The target is a conserved domain protein from Pseudomonadota, and the sequence used here may represent just one of its domains. Its binding site is a mostly helical surface that mixes nonpolar and basic side chains.

Target sequence: MNGKQKEFLAKSGINLTDGLIYFSENERLYEKYLFRFLEEPTFPELFKAIEEDRREDARRAAHSLKGITATLGFTSLNTPVKAQEFDFKNGRWEEGNQYTDELKKEYARIISVLRAAKALEN

Starting minibinder, 65 residues: QQEKIEEGLRLRGDLDALEQYVEDNSDDLYALLDPDDFDEMLEGYSPESQAVLTIMRAIARFFAR

Predicted complex (target, then binder):
Amino acid sequence: MNGKQKEFLAKSGINLTDGLIYFSENERLYEKYLFRFLEEPTFPELFKAIEEDRREDARRAAHSLKGITATLGFTSLNTPVKAQEFDFKNGRWEEGNQYTDELKKEYARIISVLRAAKALEN
Amino acid sequence: QQEKIEEGLRLRGDLDALEQYVEDNSDDLYALLDPDDFDEMLEGYSPESQAVLTIMRAIARFFAR
Repeated sequence: MNGKQKEFLAKSGINLTDGLIYFSENERLYEKYLFRFLEEPTFPELFKAIEEDRREDARRAAHSLKGITATLGFTSLNTPVKAQEFDFKNGRWEEGNQYTDELKKEYARIISVLRAAKALEN
Repeated sequence: QQEKIEEGLRLRGDLDALEQYVEDNSDDLYALLDPDDFDEMLEGYSPESQAVLTIMRAIARFFAR
């Protein structure tokens, strides 16, 4: 990952320091999983489960996304998805759903950021 | 259990092999590398082993469903 990509990602709110900590400073591995997120299906699965009122599936997806977003340094996704998972696992469906619009907006933004960063690869 | 962790530690010299091993055992390894206890669990390992376990947890998070 080149300096332009790193600068752009950091300015876009991705915590590269935390992400690299989770990958033990292995930048190549972090880069691999960072961009693999473009194909990671769990946010779409979360939103679909919520839409279809599949509550256990939504809870499991939110739990998985809590781990994934922390590992990649997506603080703006991690904070609301962690709160959503906490509400869902305690049976507070309506409360947990108050984060869904924020998560949809932030997910779309992070996907756009990653695509733009990948275009800077050269 | 502990045997799966030790197997991963034996692969420290070959990241490609380590990644494949974690992918193949992701549900078990993710459960064993529980985020709530992870920092405390790491204190029992050498710094080199801590780095490998941290990488294993990071990879397992993407494959465990």

Helix 4 of the binder supplies most of the starting interface, placing Ile55, Ala58, Ile59, Phe62 and Phe63 against a patch that includes target Phe23, Leu29, Tyr33, Ile68 and Leu72. From helix 2, binder Glu19 forms a salt bridge with target Lys32 and a hydrogen bond with Tyr33.

All structures and effects on binding are a prediction model's plausible estimates, not measurements. Each mutant carries one substitution in the binder and is compared with the reference, the best design up to that point, from which it is made.

## Mutant 1: Ala51→Ser

Ala51→Ser in helix 4 is neutral in the calculation, and the starting design remains the reference. Alanine already hydrogen bonds to target Ser24 through its backbone. Serine bonds to the same partner, so its hydroxyl apparently adds little.

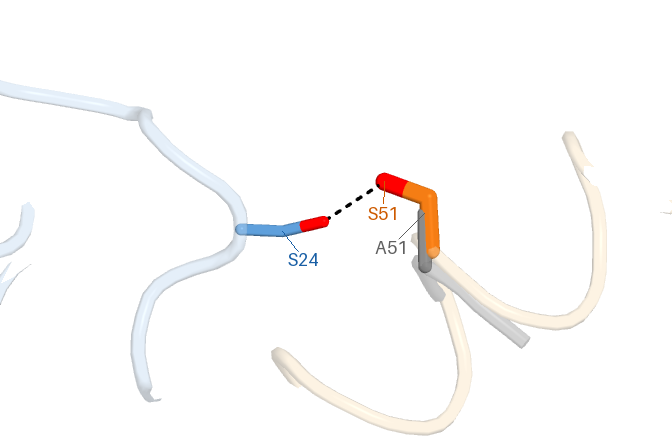
Ala51→Ser beside target Ser24, with the old side chain in gray, the new one in orange and the target in blue. In every panel, a dashed line is a polar contact in that particular model; the text follows the consensus of the predictions, so the two can differ.

## Mutant 2: Thr54→Arg

Thr54→Arg in helix 4 is predicted to stabilize the complex and is carried forward. Threonine rests against target Tyr22, whereas arginine only grazes Ile21, Tyr22 and Ser24. Elsewhere, binder Tyr30 gains a hydrogen bond to target His63. The arginine's own faint contacts do not explain the gain.

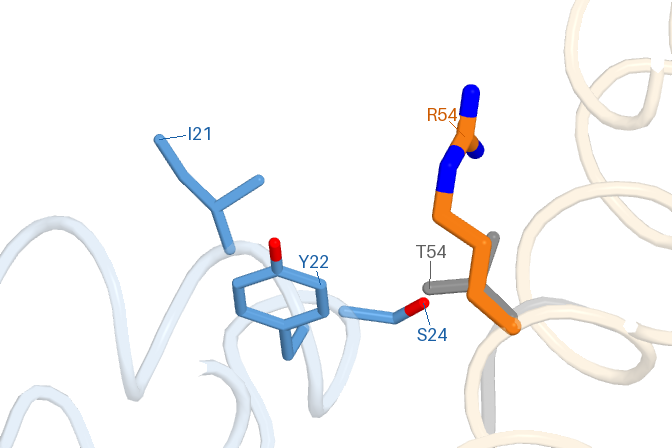
Thr54→Arg with target Ile21, Tyr22 and Ser24.

## Mutant 3: Leu15→Asp

With Leu15→Asp in helix 2, the modelled interface improves, and this mutant becomes the reference. Leucine has no lasting contact with the target. Aspartate hydrogen bonds to target Asn26, forms a salt bridge with Arg28 and lies against Leu29. Binder Glu19 also engages target Arg28 and Leu29, although it loses its packing against Tyr33, and binder Tyr30 releases target His63. The benefit probably comes from matching a carboxylate to this polar, positively charged part of the site.

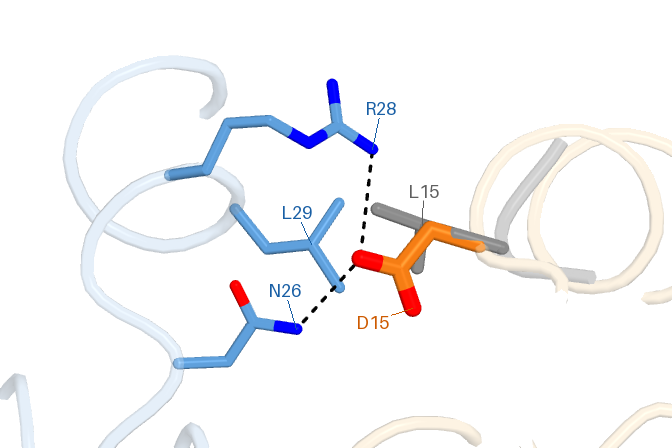
Leu15→Asp with target Asn26, Arg28 and Leu29.

## Mutant 4: Ile59→Tyr

Ile59→Tyr in helix 4 is strongly disfavored by the calculation and is not kept. Both side chains meet target Tyr33, but the contacts of helix 2 change. Binder Asp16 and Glu19 lose their salt bridges to target Arg28, Glu19 pairs with target Arg36, and binder Asp15 leaves target Leu29. The bulky ring may prevent the two binder helices from seating together.

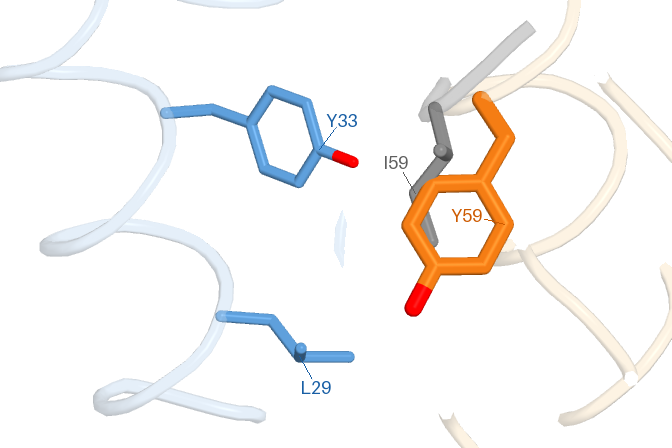
Ile59→Tyr near target Leu29 and Tyr33.

## Mutant 5: Asp15→Pro

Asp15→Pro causes the modelled interface to deteriorate sharply, so aspartate stays. Proline merely brushes target Arg28, giving up that salt bridge and the contacts with Asn26 and Leu29. Binder Glu19 also parts from target Arg28. Besides lacking a charge, proline has no backbone amide hydrogen and may distort helix 2.

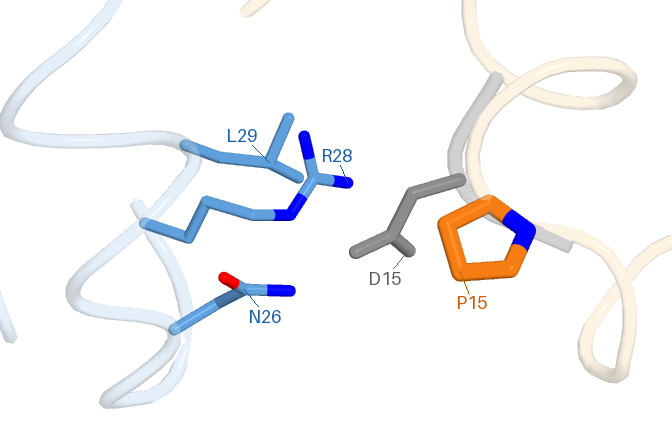
Asp15→Pro with target Asn26, Arg28 and Leu29.

## Mutant 6: Ser26→Ala

Ser26→Ala in helix 2 leaves predicted binding about the same, and the reference is unchanged. Neither residue engages the target consistently. Binder Glu19 settles against target Tyr33, with no evident benefit.

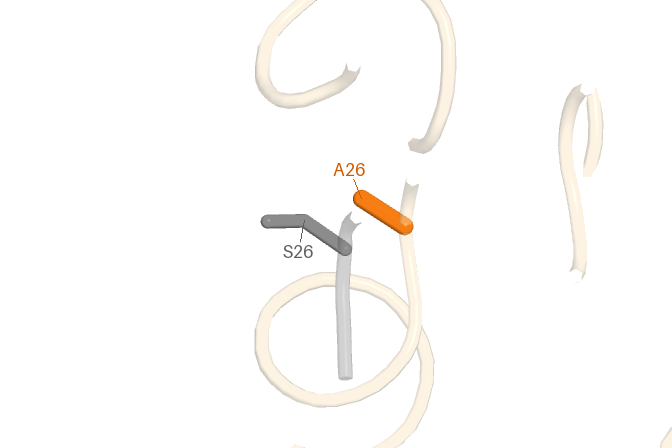
Ser26→Ala, with no target residue close enough to be drawn.

## Mutant 7: Phe62→Lys

Phe62→Lys in helix 4 makes the design far less likely to bind, by the model, and is discarded. Phenylalanine nestles among target Tyr33, Ile68, Thr71 and Leu72. The lysine mutant cannot be placed reliably on the target, so its contacts are unknown. A likely cause is the exchange of a well-fitted ring for a charge that is costly to bury in a largely nonpolar pocket.

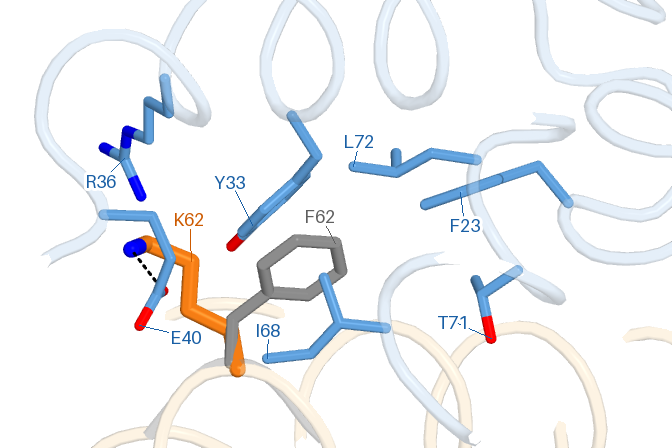
Phe62→Lys with target residues including Tyr33, Ile68, Thr71 and Leu72.

## Mutant 8: Gln20→Lys

For Gln20→Lys in helix 2, the calculation shows no clear preference, and glutamine is retained. Neither side chain has a stable partner on the target. Neighboring binder Glu19 trades its salt bridge with target Arg28 for packing against Tyr33, which suggests that this particular bridge is dispensable.

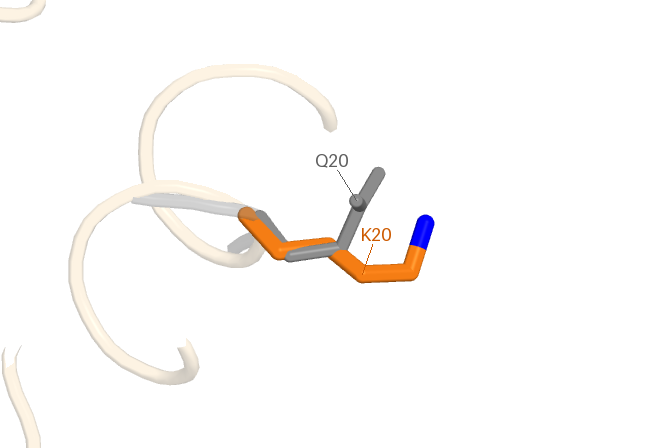
Gln20→Lys, with no target residue near enough to show.

## Mutant 9: Asp16→Glu

Asp16→Glu in helix 2 has little effect on the predicted stability of the complex and is not adopted. Aspartate forms a salt bridge with target Arg28, while the longer glutamate makes only marginal contact with it. Keeping a negative charge nearby may be sufficient here.

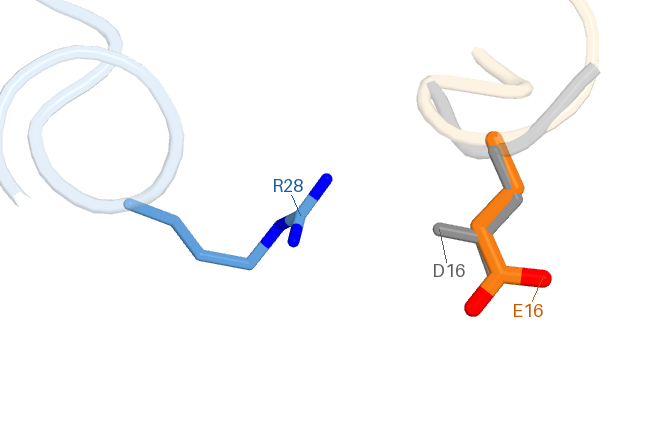
Asp16→Glu beside target Arg28.

## Mutant 10: Ala51→Pro

After Ala51→Pro, the modelled interface is about as good as before, and alanine stays. The backbone hydrogen bond to target Ser24 gives way to a glancing contact, while binder Tyr30 regains its bond to target His63. Alanine, serine and proline all fare similarly, so this position appears tolerant of small residues.

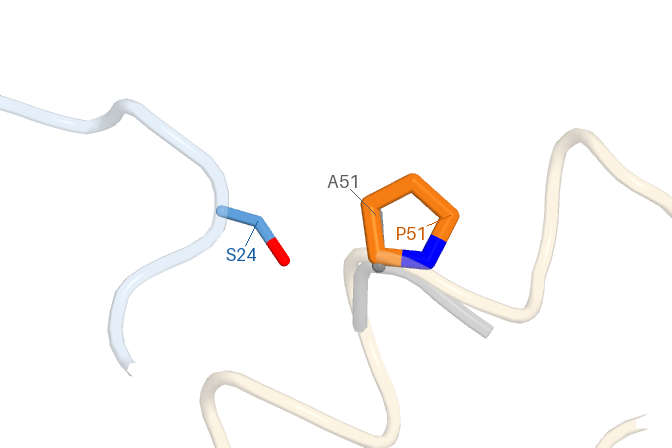
Ala51→Pro beside target Ser24.

## Mutant 11: Ile59→Phe

Ile59→Phe is predicted to destabilize the complex severely and is dropped. The ring keeps the contact with target Tyr33 and also reaches Leu29. Binder Glu19, however, loses its packing against target Leu29 and Lys32 and its bridge to Arg28, turning toward Tyr33 and Arg36. Since phenylalanine and tyrosine both carry a large penalty, aromatic bulk is a likelier cause than the tyrosine hydroxyl.

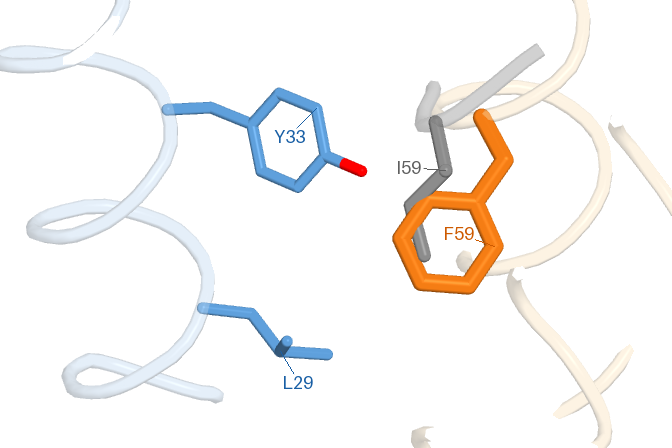
Ile59→Phe near target Leu29 and Tyr33.

## Mutant 12: Asp15→Tyr

Asp15→Tyr is disfavored by the calculation, and the reference stands. Tyrosine still lies against target Leu29 but lacks the hydrogen bond to Asn26 and the salt bridge to Arg28. Binder Glu19 also withdraws from target Arg28 and Leu29. Leucine, proline and tyrosine all trail aspartate, which points to the value of its polar interactions.

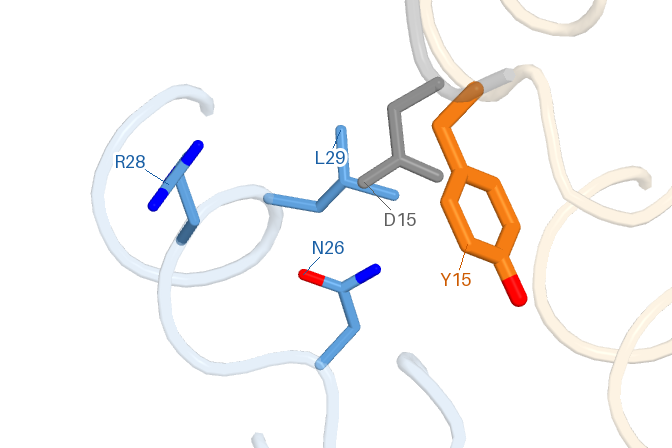
Asp15→Tyr with target Asn26, Arg28 and Leu29.

## Mutant 13: Glu19→Arg

With Glu19→Arg in helix 2, the model finds binding less likely, so glutamate is kept. Glutamate pairs with target Arg28 and Lys32 and hydrogen bonds to Tyr33. Arginine lies along target Lys32 and Tyr33, bringing its positive charge close to that of the lysine. Repulsion and the lost salt bridges probably outweigh a new hydrogen bond from binder Glu23 to target Tyr33.

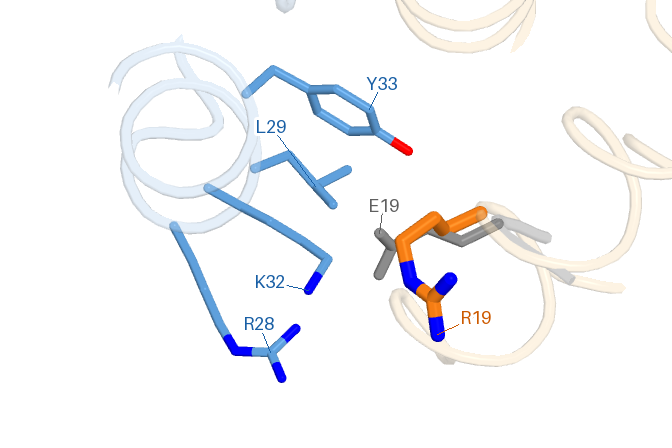
Glu19→Arg with target Arg28, Leu29, Lys32 and Tyr33.

## Mutant 14: Ala58→Leu

Ala58→Leu in helix 4 is heavily disfavored by the calculation and is set aside. Alanine sits against target Phe23. Leucine additionally reaches target Tyr33, Ile68, Thr71 and Leu72, the residues that surround binder Phe62 in the reference, and the binder shifts position. Some new contacts form, but binder Asp15, Glu19 and Ala51 lose their links to target Leu29, Arg28 and Ser24, respectively. Leucine seems too large for the space, despite touching more of the target.

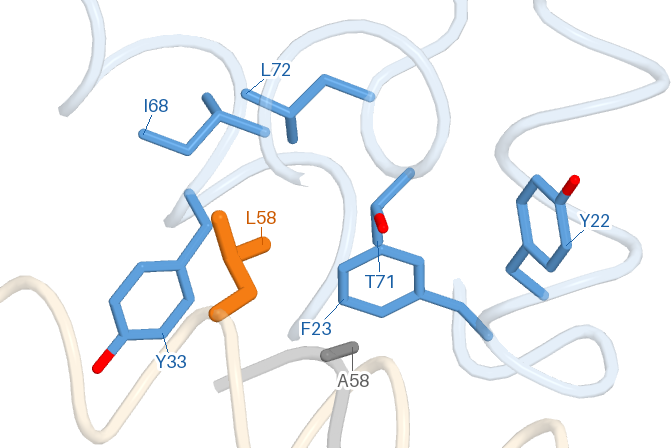
Ala58→Leu with target Tyr22, Phe23, Tyr33, Ile68, Thr71 and Leu72.

## Mutant 15: Pro35→Thr

Pro35→Thr, in a binder loop, is favored by the calculation and joins Arg54 and Asp15 in the reference. Neither residue makes a persistent target contact, but binder Tyr30 recovers its hydrogen bond to target His63. A less constrained loop might help the adjoining helix settle. The same bond appears without benefit in Ala51→Pro, however, so the contacts do not fully explain the result.

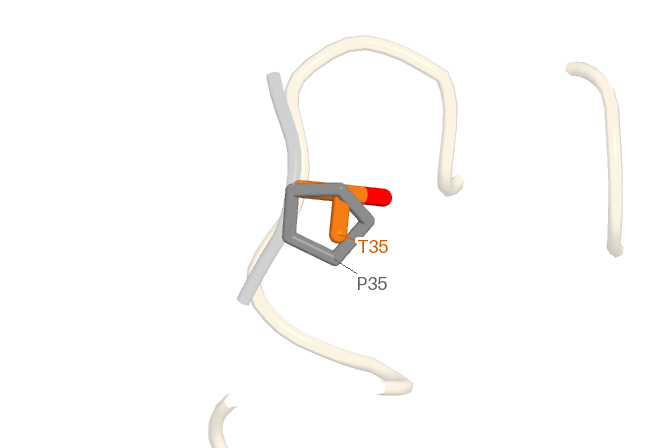
Pro35→Thr, with no target residue close enough to appear.

## Mutant 16: Ser46→Asp

Ser46→Asp, also in a binder loop, makes no appreciable difference to the modelled interface and is not carried forward. Neither side chain holds a contact with the target, so the added negative charge presumably has no partner.

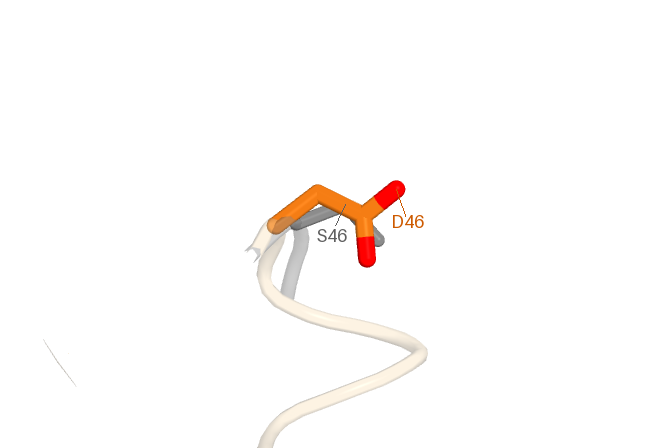
Ser46→Asp, with no target residue near enough to be drawn.

## Mutant 17: Arg57→Met

Arg57→Met in helix 4 is predicted to destabilize the complex, and arginine remains. Its light contact with target Tyr22 disappears with methionine. Binder Ile55 also loses contact with target Leu29, while binder Asp34 gains a hydrogen bond to target His63. The penalty may be indirect, since the arginine's own contact is so slight.

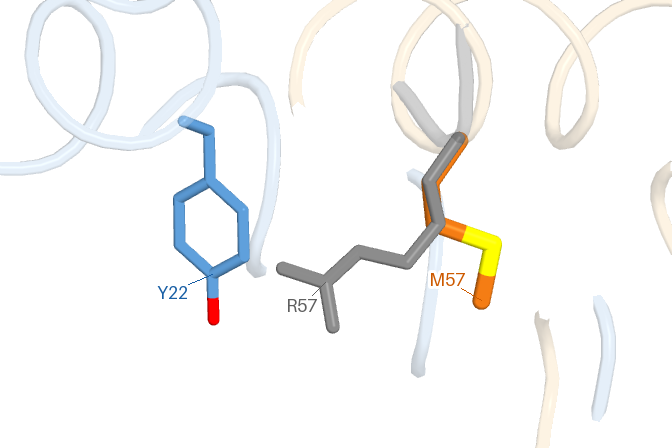
Arg57→Met beside target Tyr22.

## Mutant 18: Ile59→Val

The Ile59→Val mutant is about as likely to bind as the reference, by the model, and does not replace it. Valine preserves the contact with target Tyr33, and the rest of the interface is undisturbed. Set against the aromatic substitutions, this suggests that the position suits a compact, branched aliphatic side chain.

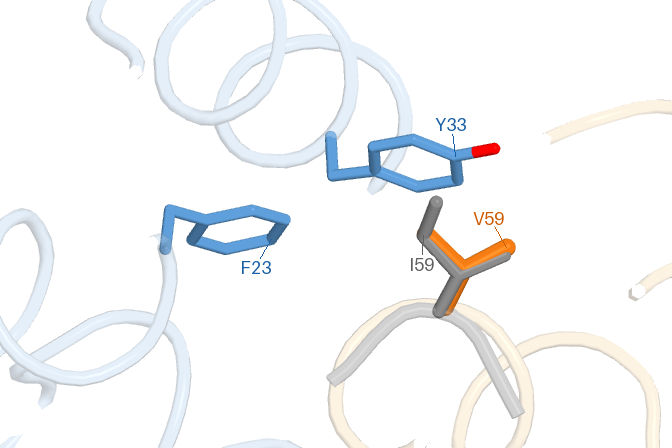
Ile59→Val near target Phe23 and Tyr33.

## Mutant 19: Arg61→Pro

With Arg61→Pro in helix 4, the modelled interface deteriorates, and the substitution is not kept. Arginine lies over target Gly67 and hydrogen bonds to Thr71. Proline touches target Gly67 and Ile68 but loses that bond, and binder Phe62 also loses contact with target Thr71. The missing interactions, perhaps with strain in the helix, appear to outweigh new packing of binder Tyr30 and Ala58 against target His63 and Tyr22.

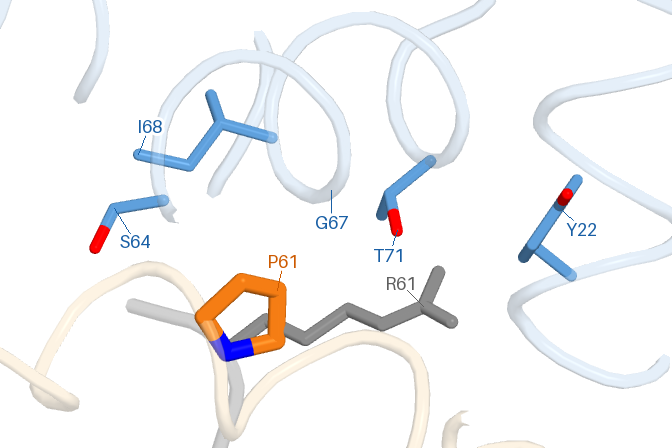
Arg61→Pro with target Tyr22, Ser64, Gly67, Ile68 and Thr71.

## Final design and target preferences

The best design of the series carries Leu15→Asp/Pro35→Thr/Thr54→Arg. The calculation strongly favors it over the starting design, and its interface is predicted with confidence.

Final sequence: QQEKIEEGLRLRGDDDALEQYVEDNSDDLYALLDTDDFDEMLEGYSPESQAVLRIMRAIARFFAR

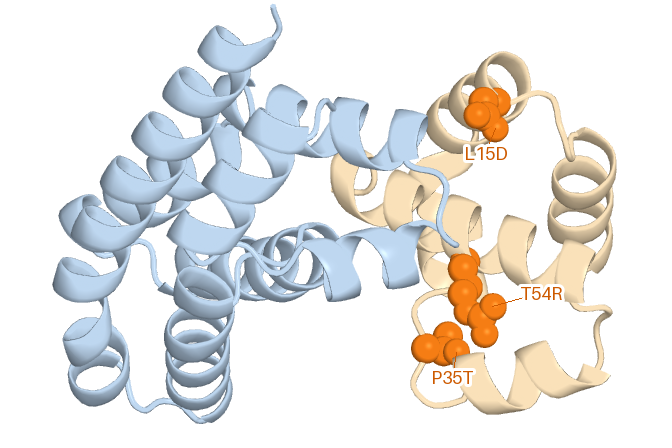
The whole final complex, with the target in pale blue, the binder in pale orange and the side chains of Leu15→Asp/Pro35→Thr/Thr54→Arg as orange spheres.

The predictions favor a closely fitted nonpolar face on binder helix 4. This means an aromatic Phe62 among target Tyr33, Ile68, Thr71 and Leu72, a small Ala58 against target Phe23, and isoleucine or valine at position 59 against target Tyr33. Binder Arg61 borders this face with a hydrogen bond to target Thr71. Binder Ile55 and Phe63 extend the packing, Tyr30 bonds to target His63, and binder Arg65 engages target Glu40 and Thr42, although no mutant tests these positions.

On helix 2, the predictions favor acidic side chains facing target Arg28 and Lys32, particularly binder Asp15 and Glu19, with either acid acceptable at position 16. They also prefer binder Thr35, Arg54 and Arg57, for reasons that direct contacts leave unclear. Binder positions 20, 26, 46 and 51 tolerate the substitutions examined.

By the model, the changes to avoid are added bulk at binder positions 58 and 59, a positive charge at 19 or 62, loss of the carboxylate at 15, and proline at 15 or 61.